# Antibody mutations against a pentapeptide repeat protein

The target is a pentapeptide repeat-containing protein from Methylopila sp. Yamaguchi: MLARYARGERSFQETDTEDPEVLGLDEAILAGADFSRSFLVGSFRRADLRGASFHKANVKTCDFSYADLSHADFRGAAIDATIFQGANLFGARFAGASSQGHEMADGEFPDQ

The starting antibody Fv, numbered sequentially along each chain: VH: QVQLQQSDAELVKPGASVKISCKASGYTYTNIYIHWVKQKPEQGLEWIGYIIIELGITKYNEKFKGKATLTADKSSSTAYMQLNSLTSEDSAVYFCKMNPGYYWGQGTTLTVSS VL: DIVMTQSQKFMSTSLGNRVSVTCKASQNVIFLVAWFQQKPGQSPKTLIYSASDRLSGVPDRFTGSGSGTDFTLTINNVQSEDLAEYFCQQMFSDPETFGGGTKLEIK

Here is the predicted structure of the unmutated complex.
């Protein structure tokens, strides 16, 4: 993943990373990466995810603590137990994202 | 209202160091980045780097490594930029900028006497 | 480093006109471009982020457009208070970089 990104690849749509071992992307540089409709499990602590897409992605239990998620797209994503502690969510969108049966409204943000 | 209040203008001699402050107030974000930007007269803007207030983590433009040192006081929401080994090339207006929200400080004019 | 190029250094217009300020990135920056205004002797004021999103309190006569490498700030119905320098900035890749600026004047 990171080597592909470093070579200029930005589309990682429909990526399924159901590896029970933690996806180790802490501090990763992934600005603009497209994870639409992916199933992701793991850690993105302090990652650069500016403008990344998680549109309709399953990111349940992912750890985005202190990540730069400014302008990220989480519309329609599954975010149950997803951690956003200290994350930059400025301009991020969550309309239609779901958490524990709650569907998020336009302009709503998850708890941090 | 969100405000970034910078320290006053500085007049210094070549070879000295200076420390510029940027106090953030009036925001409700749980964590902020303070970016620093250099603007020389009749020149463009250069990004110096940032500090994450909550964590003290910094990132630098390679051009400014060794010239600038970024620190913060989390309890007062104040960021600092120290500029070392000053030359006339360091004479500029220095801005802090907050992310989230993209608020700008009023600028601090640094004059290094030739 | 990503180079942001504003090919026009100066633009002249009349009150009420429409002007467009252009900015070209040397690499794809998706939509992570901001525009800011700087009046003489003043600090910058951010107008647009994410290529097209206005910050709160910015008049709707300011619009941003573009994606990838080509970006435009459009000022409709130019007012006297719009006399300023306008800069683009990419926020996609560190170091963040700025366009050289475009000075808007009224005839």
């Amino acid at each position: 993943m990171l080597a592909r990104y470093a070579r200029g690849e930005r589309s990682f749509q429909e990526t399924d990373t159901e590896d029970p071992e933690v996806l180790g992307l802490d501090e990763a540089i992934l600005a603009g990466a497209d994870f639409s409709r992916s199933f992701l499990v793991g850690s993105f602590r302090r990652a650069d995810l500016r403008g990344a897409s998680f549109h309709k992605a399953n990111v349940k239990t992912c750890d985005f603590s202190y990540a730069d998620l400014s302008h990220a797209d989480f519309r329609g994503a599954a975010i149950d137990a997803t951690i956003f502690q200290g994350a930059n969510l400025f301009g991020a969108r969550f309309a239609g994202a779901s958490s524990q049966g709650h569907e998020m409204a336009d302009g709503e943000f998850p708890d941090q | 209202q969100v405000q970034l209040q910078q320290s006053d203008a500085e007049l210094v001699k070549p070879g000295a160091s200076v420390k510029i402050s940027c106090k953030a107030s009036g925001y409700t974000y749980t964590n902020i980045y303070i970016h620093w930007v250099k603007q020389k007269p009749e020149q463009g803007l250069e990004w110096i780097g940032y500090i994450i207030i909550e964590l003290g983590i910094t990132k630098y433009n390679e051009k400014f490594k060794g010239k600038a040192t970024l620190t913060a006081d989390k309890s007062s929401s104040t960021a600092y930029m120290q500029l070392n080994s000053l030359t006339s090339e360091d004479s500029a207006v220095y801005f802090c900028k907050m992310n989230p929200g993209y608020y700008w400080g009023q600028g601090t004019t640094l004059t290094v006497s030739s | 480093d990503i180079v942001m190029t504003q090919s026009q250094k100066f633009m002249s217009t009349s009150l009420g006109n429409r002007v467009s300020v252009t900015c070209k990135a040397s690499q794809n920056v998706i939509f992570l471009v901001a525009w800011f205004q700087q009046k003489p002797g003043q600090s910058p004021k951010t107008l647009i982020y994410s290529a097209s999103d206005r910050l709160s309190g910015v008049p709707d006569r300011f619009t941003g457009s573009g994606s990838g490498t080509d970006f435009t700030l459009t000022i409709n119905n130019v007012q006297s208070e719009d006399l300023a320098e306008y800069f683009c900035q990419q926020m996609f890749s560190d170091p963040e970089t700025f366009g050289g600026g475009t000075k808007l004047e009224i005839k």

All structures and binding effects here are computed, and only experiments could confirm them.

1. Heavy-chain N99 hydrogen-bonds to target N88, heavy-chain G101 grazes target F90, and light-chain E96 forms a salt bridge with target R50. What follows from heavy-chain N99R/G101I with light-chain E96Y? Result: The variant comes out far behind in the prediction, with no reliable placement on the target. Added bulk and the lost negative charge are both plausible causes.

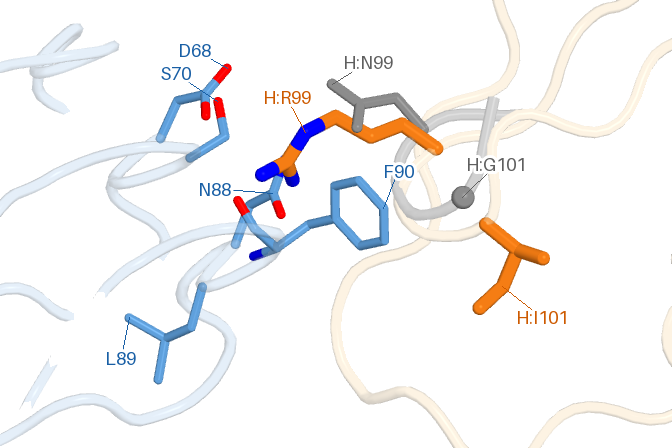
Heavy-chain N99R/G101I overlaid on the earlier pose near target N88 and F90, with old side chains gray, new ones orange and target residues blue. In every panel, a dashed line is a polar contact in that particular model; the text counts only contacts that most of the models share.

2. Heavy-chain E54 rests against target Y66, and light-chain L55 brushes target F90. How do heavy-chain E54K and light-chain L55K fare? Result: The pair is predicted to be very harmful, leaving the binding geometry uncertain. Neither old residue had a salt bridge to lose, so the contacts offer little explanation.

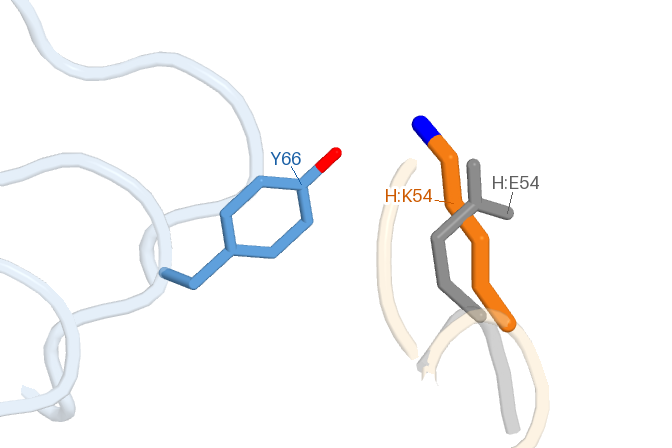
Heavy-chain E54K overlaid on the earlier pose beside target Y66.

3. Heavy-chain Y33 skims target Y66, A67, D68 and N88. Light-chain F92 touches target A31 and hydrogen-bonds through its backbone to target R50, the partner of light-chain E96. What about heavy-chain Y33A with light-chain F92E/E96K? Result: This trial falls far behind in the prediction and finds no dependable pose. Lysine may repel the target arginine, though two aromatic rings also disappear.

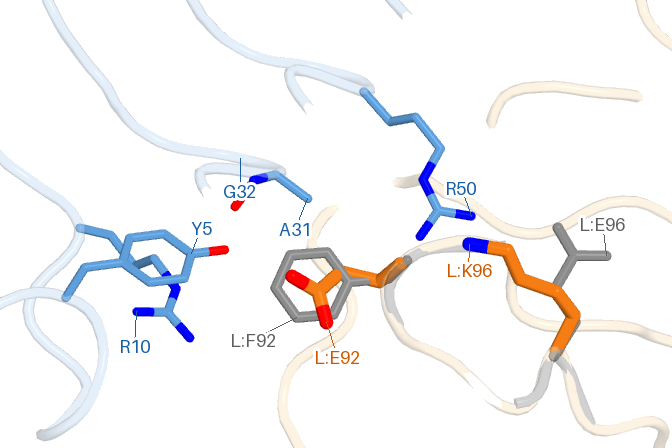
Light-chain F92E/E96K overlaid on the earlier pose near target A31 and R50.

4. Light-chain L32 lies against target R50, G51 and H71, while light-chain D94 makes another salt bridge to that arginine. What does light-chain L32F/D94G do? Result: It is predicted to be strongly harmful, and the complex is poorly defined. Phenylalanine may crowd the site, and glycine cannot supply the charge.

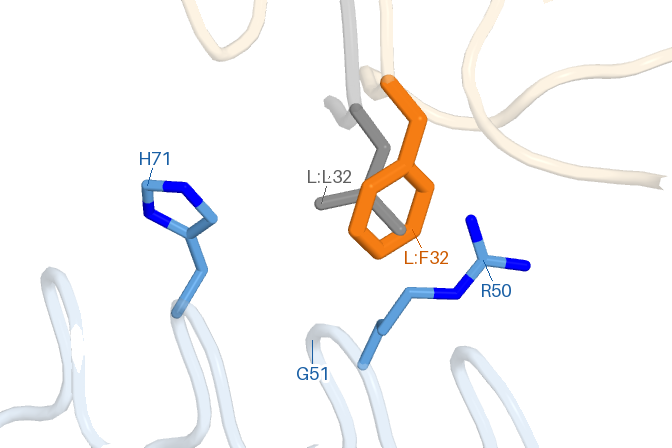
Light-chain L32F with target R50, G51 and H71.

5. Heavy-chain N31 touches target G86 and hydrogen-bonds to its backbone, and heavy-chain Y33 has only glancing contacts. How does heavy-chain N31L/Y33F compare? Result: It comes out far behind in the prediction, without a trustworthy pose. Both mutations remove polar groups, and the asparagine's hydrogen bond may be missed.

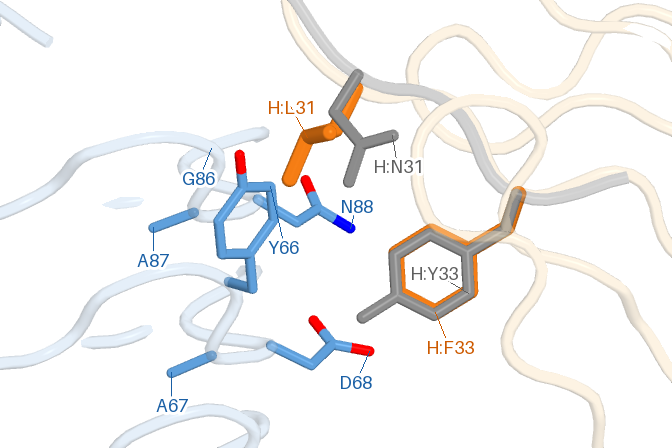
Heavy-chain N31L/Y33F overlaid on the earlier pose near target Y66, G86 and N88.

6. Heavy-chain G101 grazes target F90, while light-chain M91 and D94 hold target R50 by a backbone hydrogen bond and a salt bridge, respectively. What happens with heavy-chain G101R and light-chain M91E/D94Y? Result: The prediction puts them far behind, with placement unresolved. The new glutamate may be unable to replace the aspartate, or arginine may not fit where glycine sat.

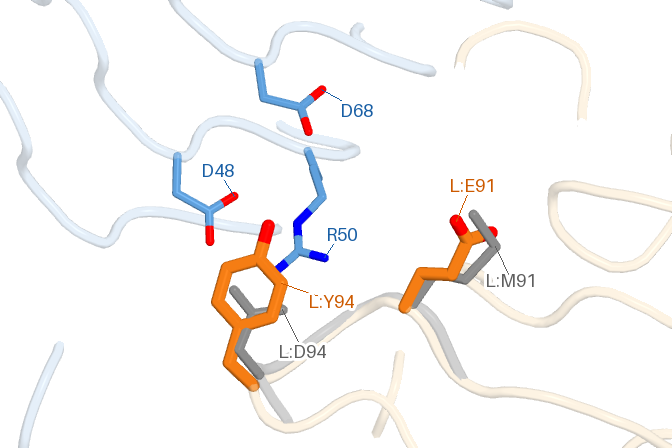
Light-chain M91E/D94Y overlaid on the earlier pose near target D48 and R50.

7. Heavy-chain Y102 hydrogen-bonds to target H71 and leans on both H71 and F90, next to heavy-chain G101. What is the effect of heavy-chain G101R/Y102R? Result: The combination is predicted to be very harmful, and no convincing pose emerges. Two long, charged side chains probably suit this aromatic patch poorly.

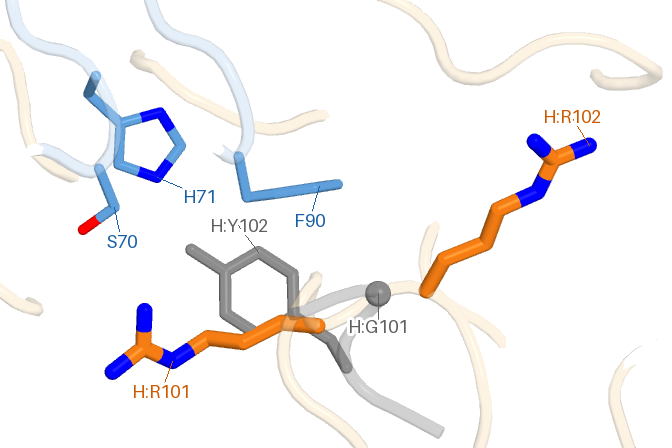
Heavy-chain G101R/Y102R with target H71 and F90.

8. Heavy-chain L55 contacts target Y66, heavy-chain Y102 contacts target H71 and F90, and the light-chain M91 backbone bonds to target R50. How do heavy-chain L55N/Y102D and light-chain M91A fare? Result: They land far behind in the prediction, again with uncertain geometry. All three shed hydrophobic surface, which the interface may need.

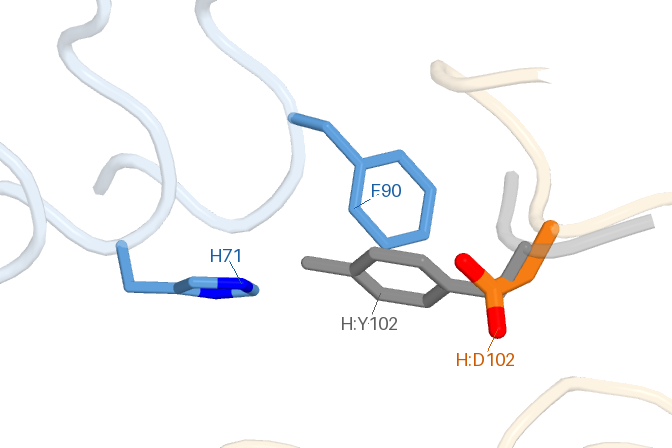
Heavy-chain Y102D overlaid on the earlier pose near target H71 and F90.

9. Light-chain F31 rests on target G51, light-chain L55 brushes target F90, and light-chain F92 meets target A31 and R50. What does light-chain F31H/L55H/F92L bring? Result: It comes out ahead in the prediction and becomes the working design. Light-chain H31 hydrogen-bonds to the target H71 backbone, L92 keeps the old contacts, and H55 makes no lasting contact. Heavy-chain L55 gains target R46 and light-chain I30 gains target G32, while light-chain Y49 loses target H71. A subtle repacking may explain the gain, but no single mutation can be credited.

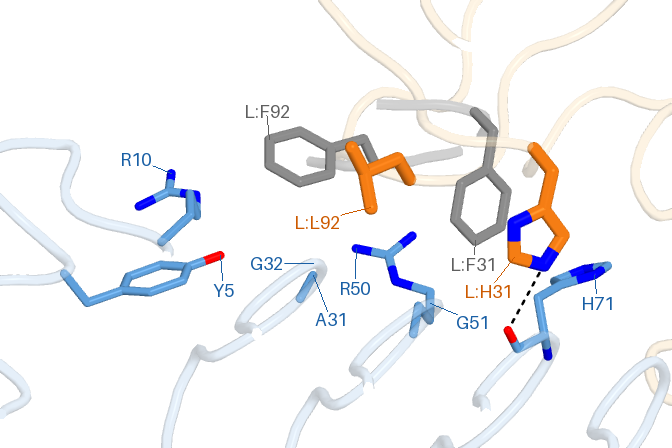
Light-chain F31H/F92L with target A31, R50, G51 and H71.

10. Light-chain S50 hydrogen-bonds to target H71, and light-chain L92 meets target A31 and R50. What comes of light-chain S50Y/L92W? Result: These mutations are predicted to be strongly harmful relative to the new working design, and yield no reliable pose. Either large ring may exceed the room available.

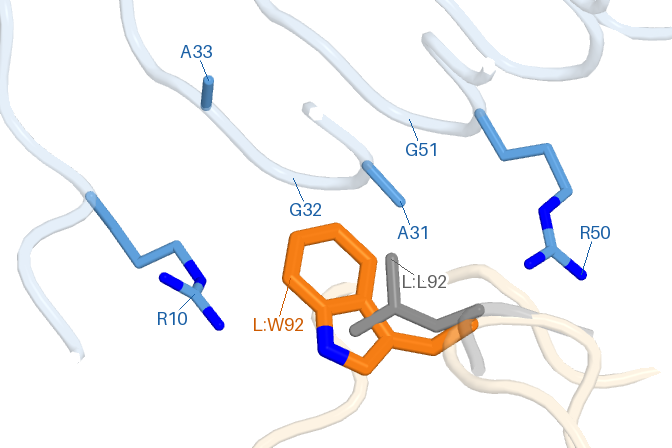
Light-chain L92W overlaid on the earlier pose near target A31, G32 and R50.

11. Heavy-chain L55 now lies against target R46 and Y66, and light-chain D94 pairs with target R50. How do heavy-chain L55F and light-chain D94L compare? Result: They come out far behind in the prediction. Phenylalanine keeps both contacts, but the new leucine only touches the arginine. Heavy-chain N31 also loses target G86, and heavy-chain E54 loses target Y66. The missing salt bridge and a shifted heavy chain could both contribute.

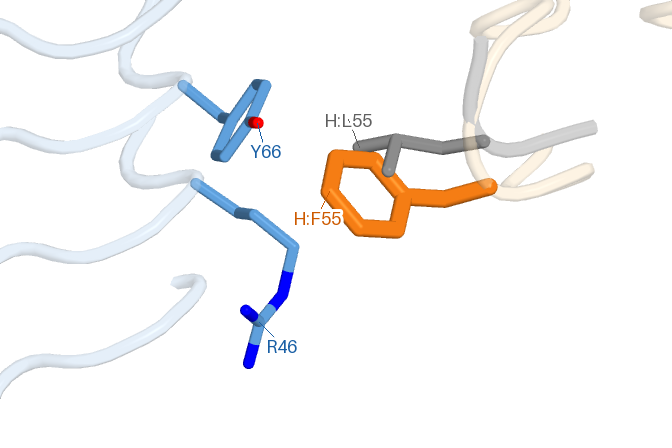
Heavy-chain L55F with target R46 and Y66.

12. In the working design, heavy-chain Y33 sits against target D68 and N88, and light-chain S50 bonds to target H71. What about heavy-chain Y33W with light-chain S50G? Result: The pair is predicted to be helpful and joins the working design. Tryptophan spans target Y66, A67, D68, A87 and N88, and heavy-chain P100 now reaches target N88. Glycine only grazes target H71, and light-chain H31 loses its hydrogen bond. The broader ring plausibly outweighs those losses, although it is not tested alone.

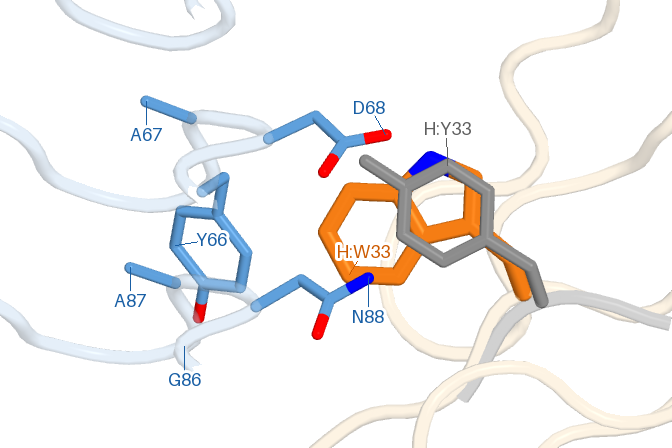
Heavy-chain Y33W with target Y66, A67, D68, A87 and N88.

13. Heavy-chain W33 covers that stretch of the target, while light-chain D94 bridges to target R50 but sits near the like-charged target D48. What follows from heavy-chain W33Y with light-chain D94Y? Result: The variant comes out behind in the prediction. Heavy-chain Y33 retains only target D68, heavy-chain P100 loses target N88, and light-chain Y94 simply rests on target R50. Any relief from repulsion seems too small to repay the lost packing and salt bridge.

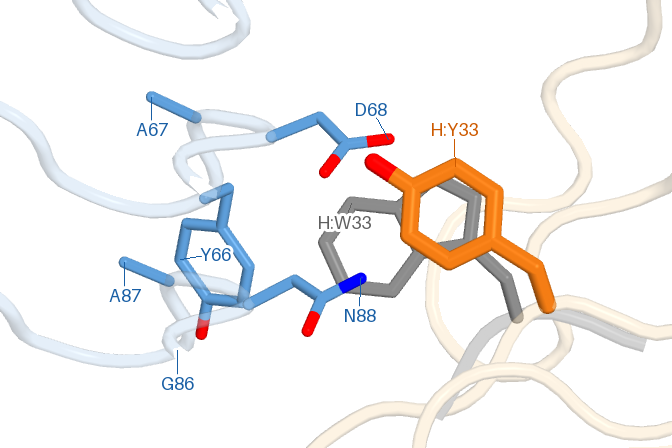
Heavy-chain W33Y with target Y66, D68 and N88.

14. Heavy-chain T30 skims target G86, and heavy-chain E54 rests on target Y66. What does heavy-chain T30S/E54D do? Result: It is predicted to be harmless but no real gain, so the working design stays. Serine brushes target G86 and Q112, and aspartate still touches target Y66. Similar chemistry probably makes the shorter side chains acceptable.

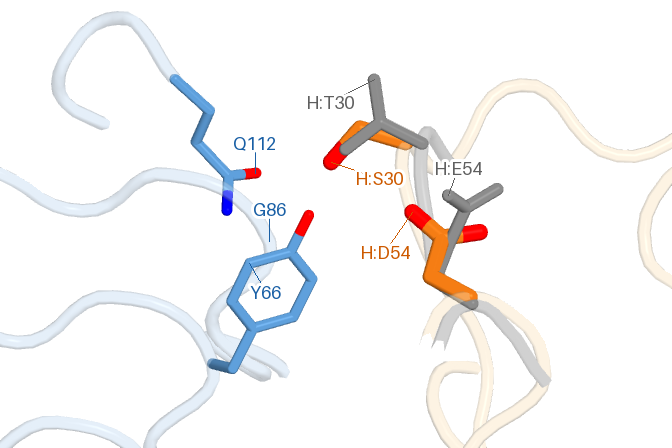
Heavy-chain T30S/E54D with target Y66, G86 and Q112.

15. Light-chain L32 contacts target R50, G51 and H71, and light-chain L92 meets target A31 and R50. How does light-chain L32W/L92S fare? Result: It drops far behind in the prediction, with no settled pose. Tryptophan may be too bulky, and serine too small and polar to preserve the packing.

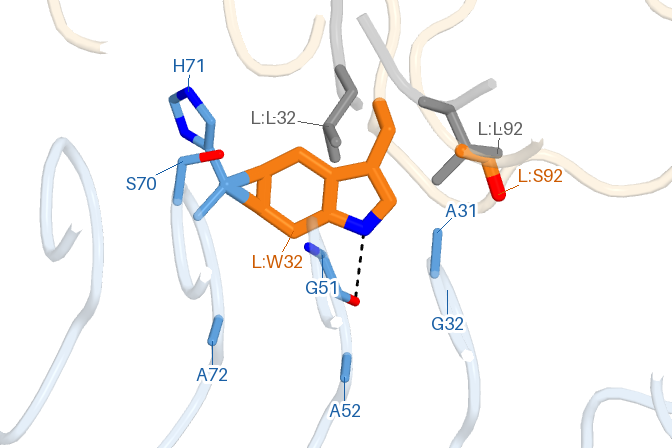
Light-chain L32W/L92S with target A31, G51 and H71.

The best design carries heavy-chain Y33W and light-chain F31H/S50G/L55H/F92L, and comes out ahead of the start with a confidently predicted interface: VH: QVQLQQSDAELVKPGASVKISCKASGYTYTNIWIHWVKQKPEQGLEWIGYIIIELGITKYNEKFKGKATLTADKSSSTAYMQLNSLTSEDSAVYFCKMNPGYYWGQGTTLTVSS VL: DIVMTQSQKFMSTSLGNRVSVTCKASQNVIHLVAWFQQKPGQSPKTLIYGASDRHSGVPDRFTGSGSGTDFTLTINNVQSEDLAEYFCQQMLSDPETFGGGTKLEIK

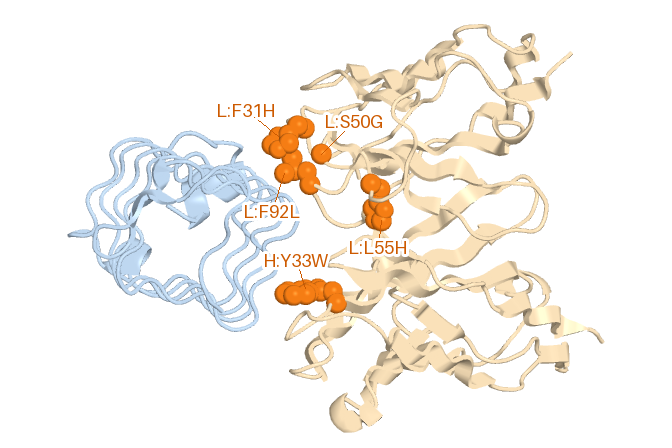
The final complex, with the target pale blue, the binder pale orange and side chains that differ from the start as orange spheres.

Because mutations always come in groups, preferences at individual positions remain inferences. Around target R50, the predictions favor acidic light-chain D94 and E96, backbone hydrogen bonds from light-chain 91 and 92, and moderately sized hydrophobic side chains such as light-chain L32 and L92. At target H71 and F90, they favor aromatic heavy-chain Y102 and light-chain Y49, with heavy-chain P100 alongside and a small residue at light-chain 50.

Across target Y66 to D68, A87 and N88, they favor the broad ring of heavy-chain W33. It is flanked by hydrogen bonds from heavy-chain N31 and N99 to target G86 and N88, and by heavy-chain L55 and an acidic heavy-chain 54 against target Y66. The predictions argue against removing the acids near target R50, placing charge against target F90, or adding bulk at heavy-chain 101 and light-chain 32 or 50.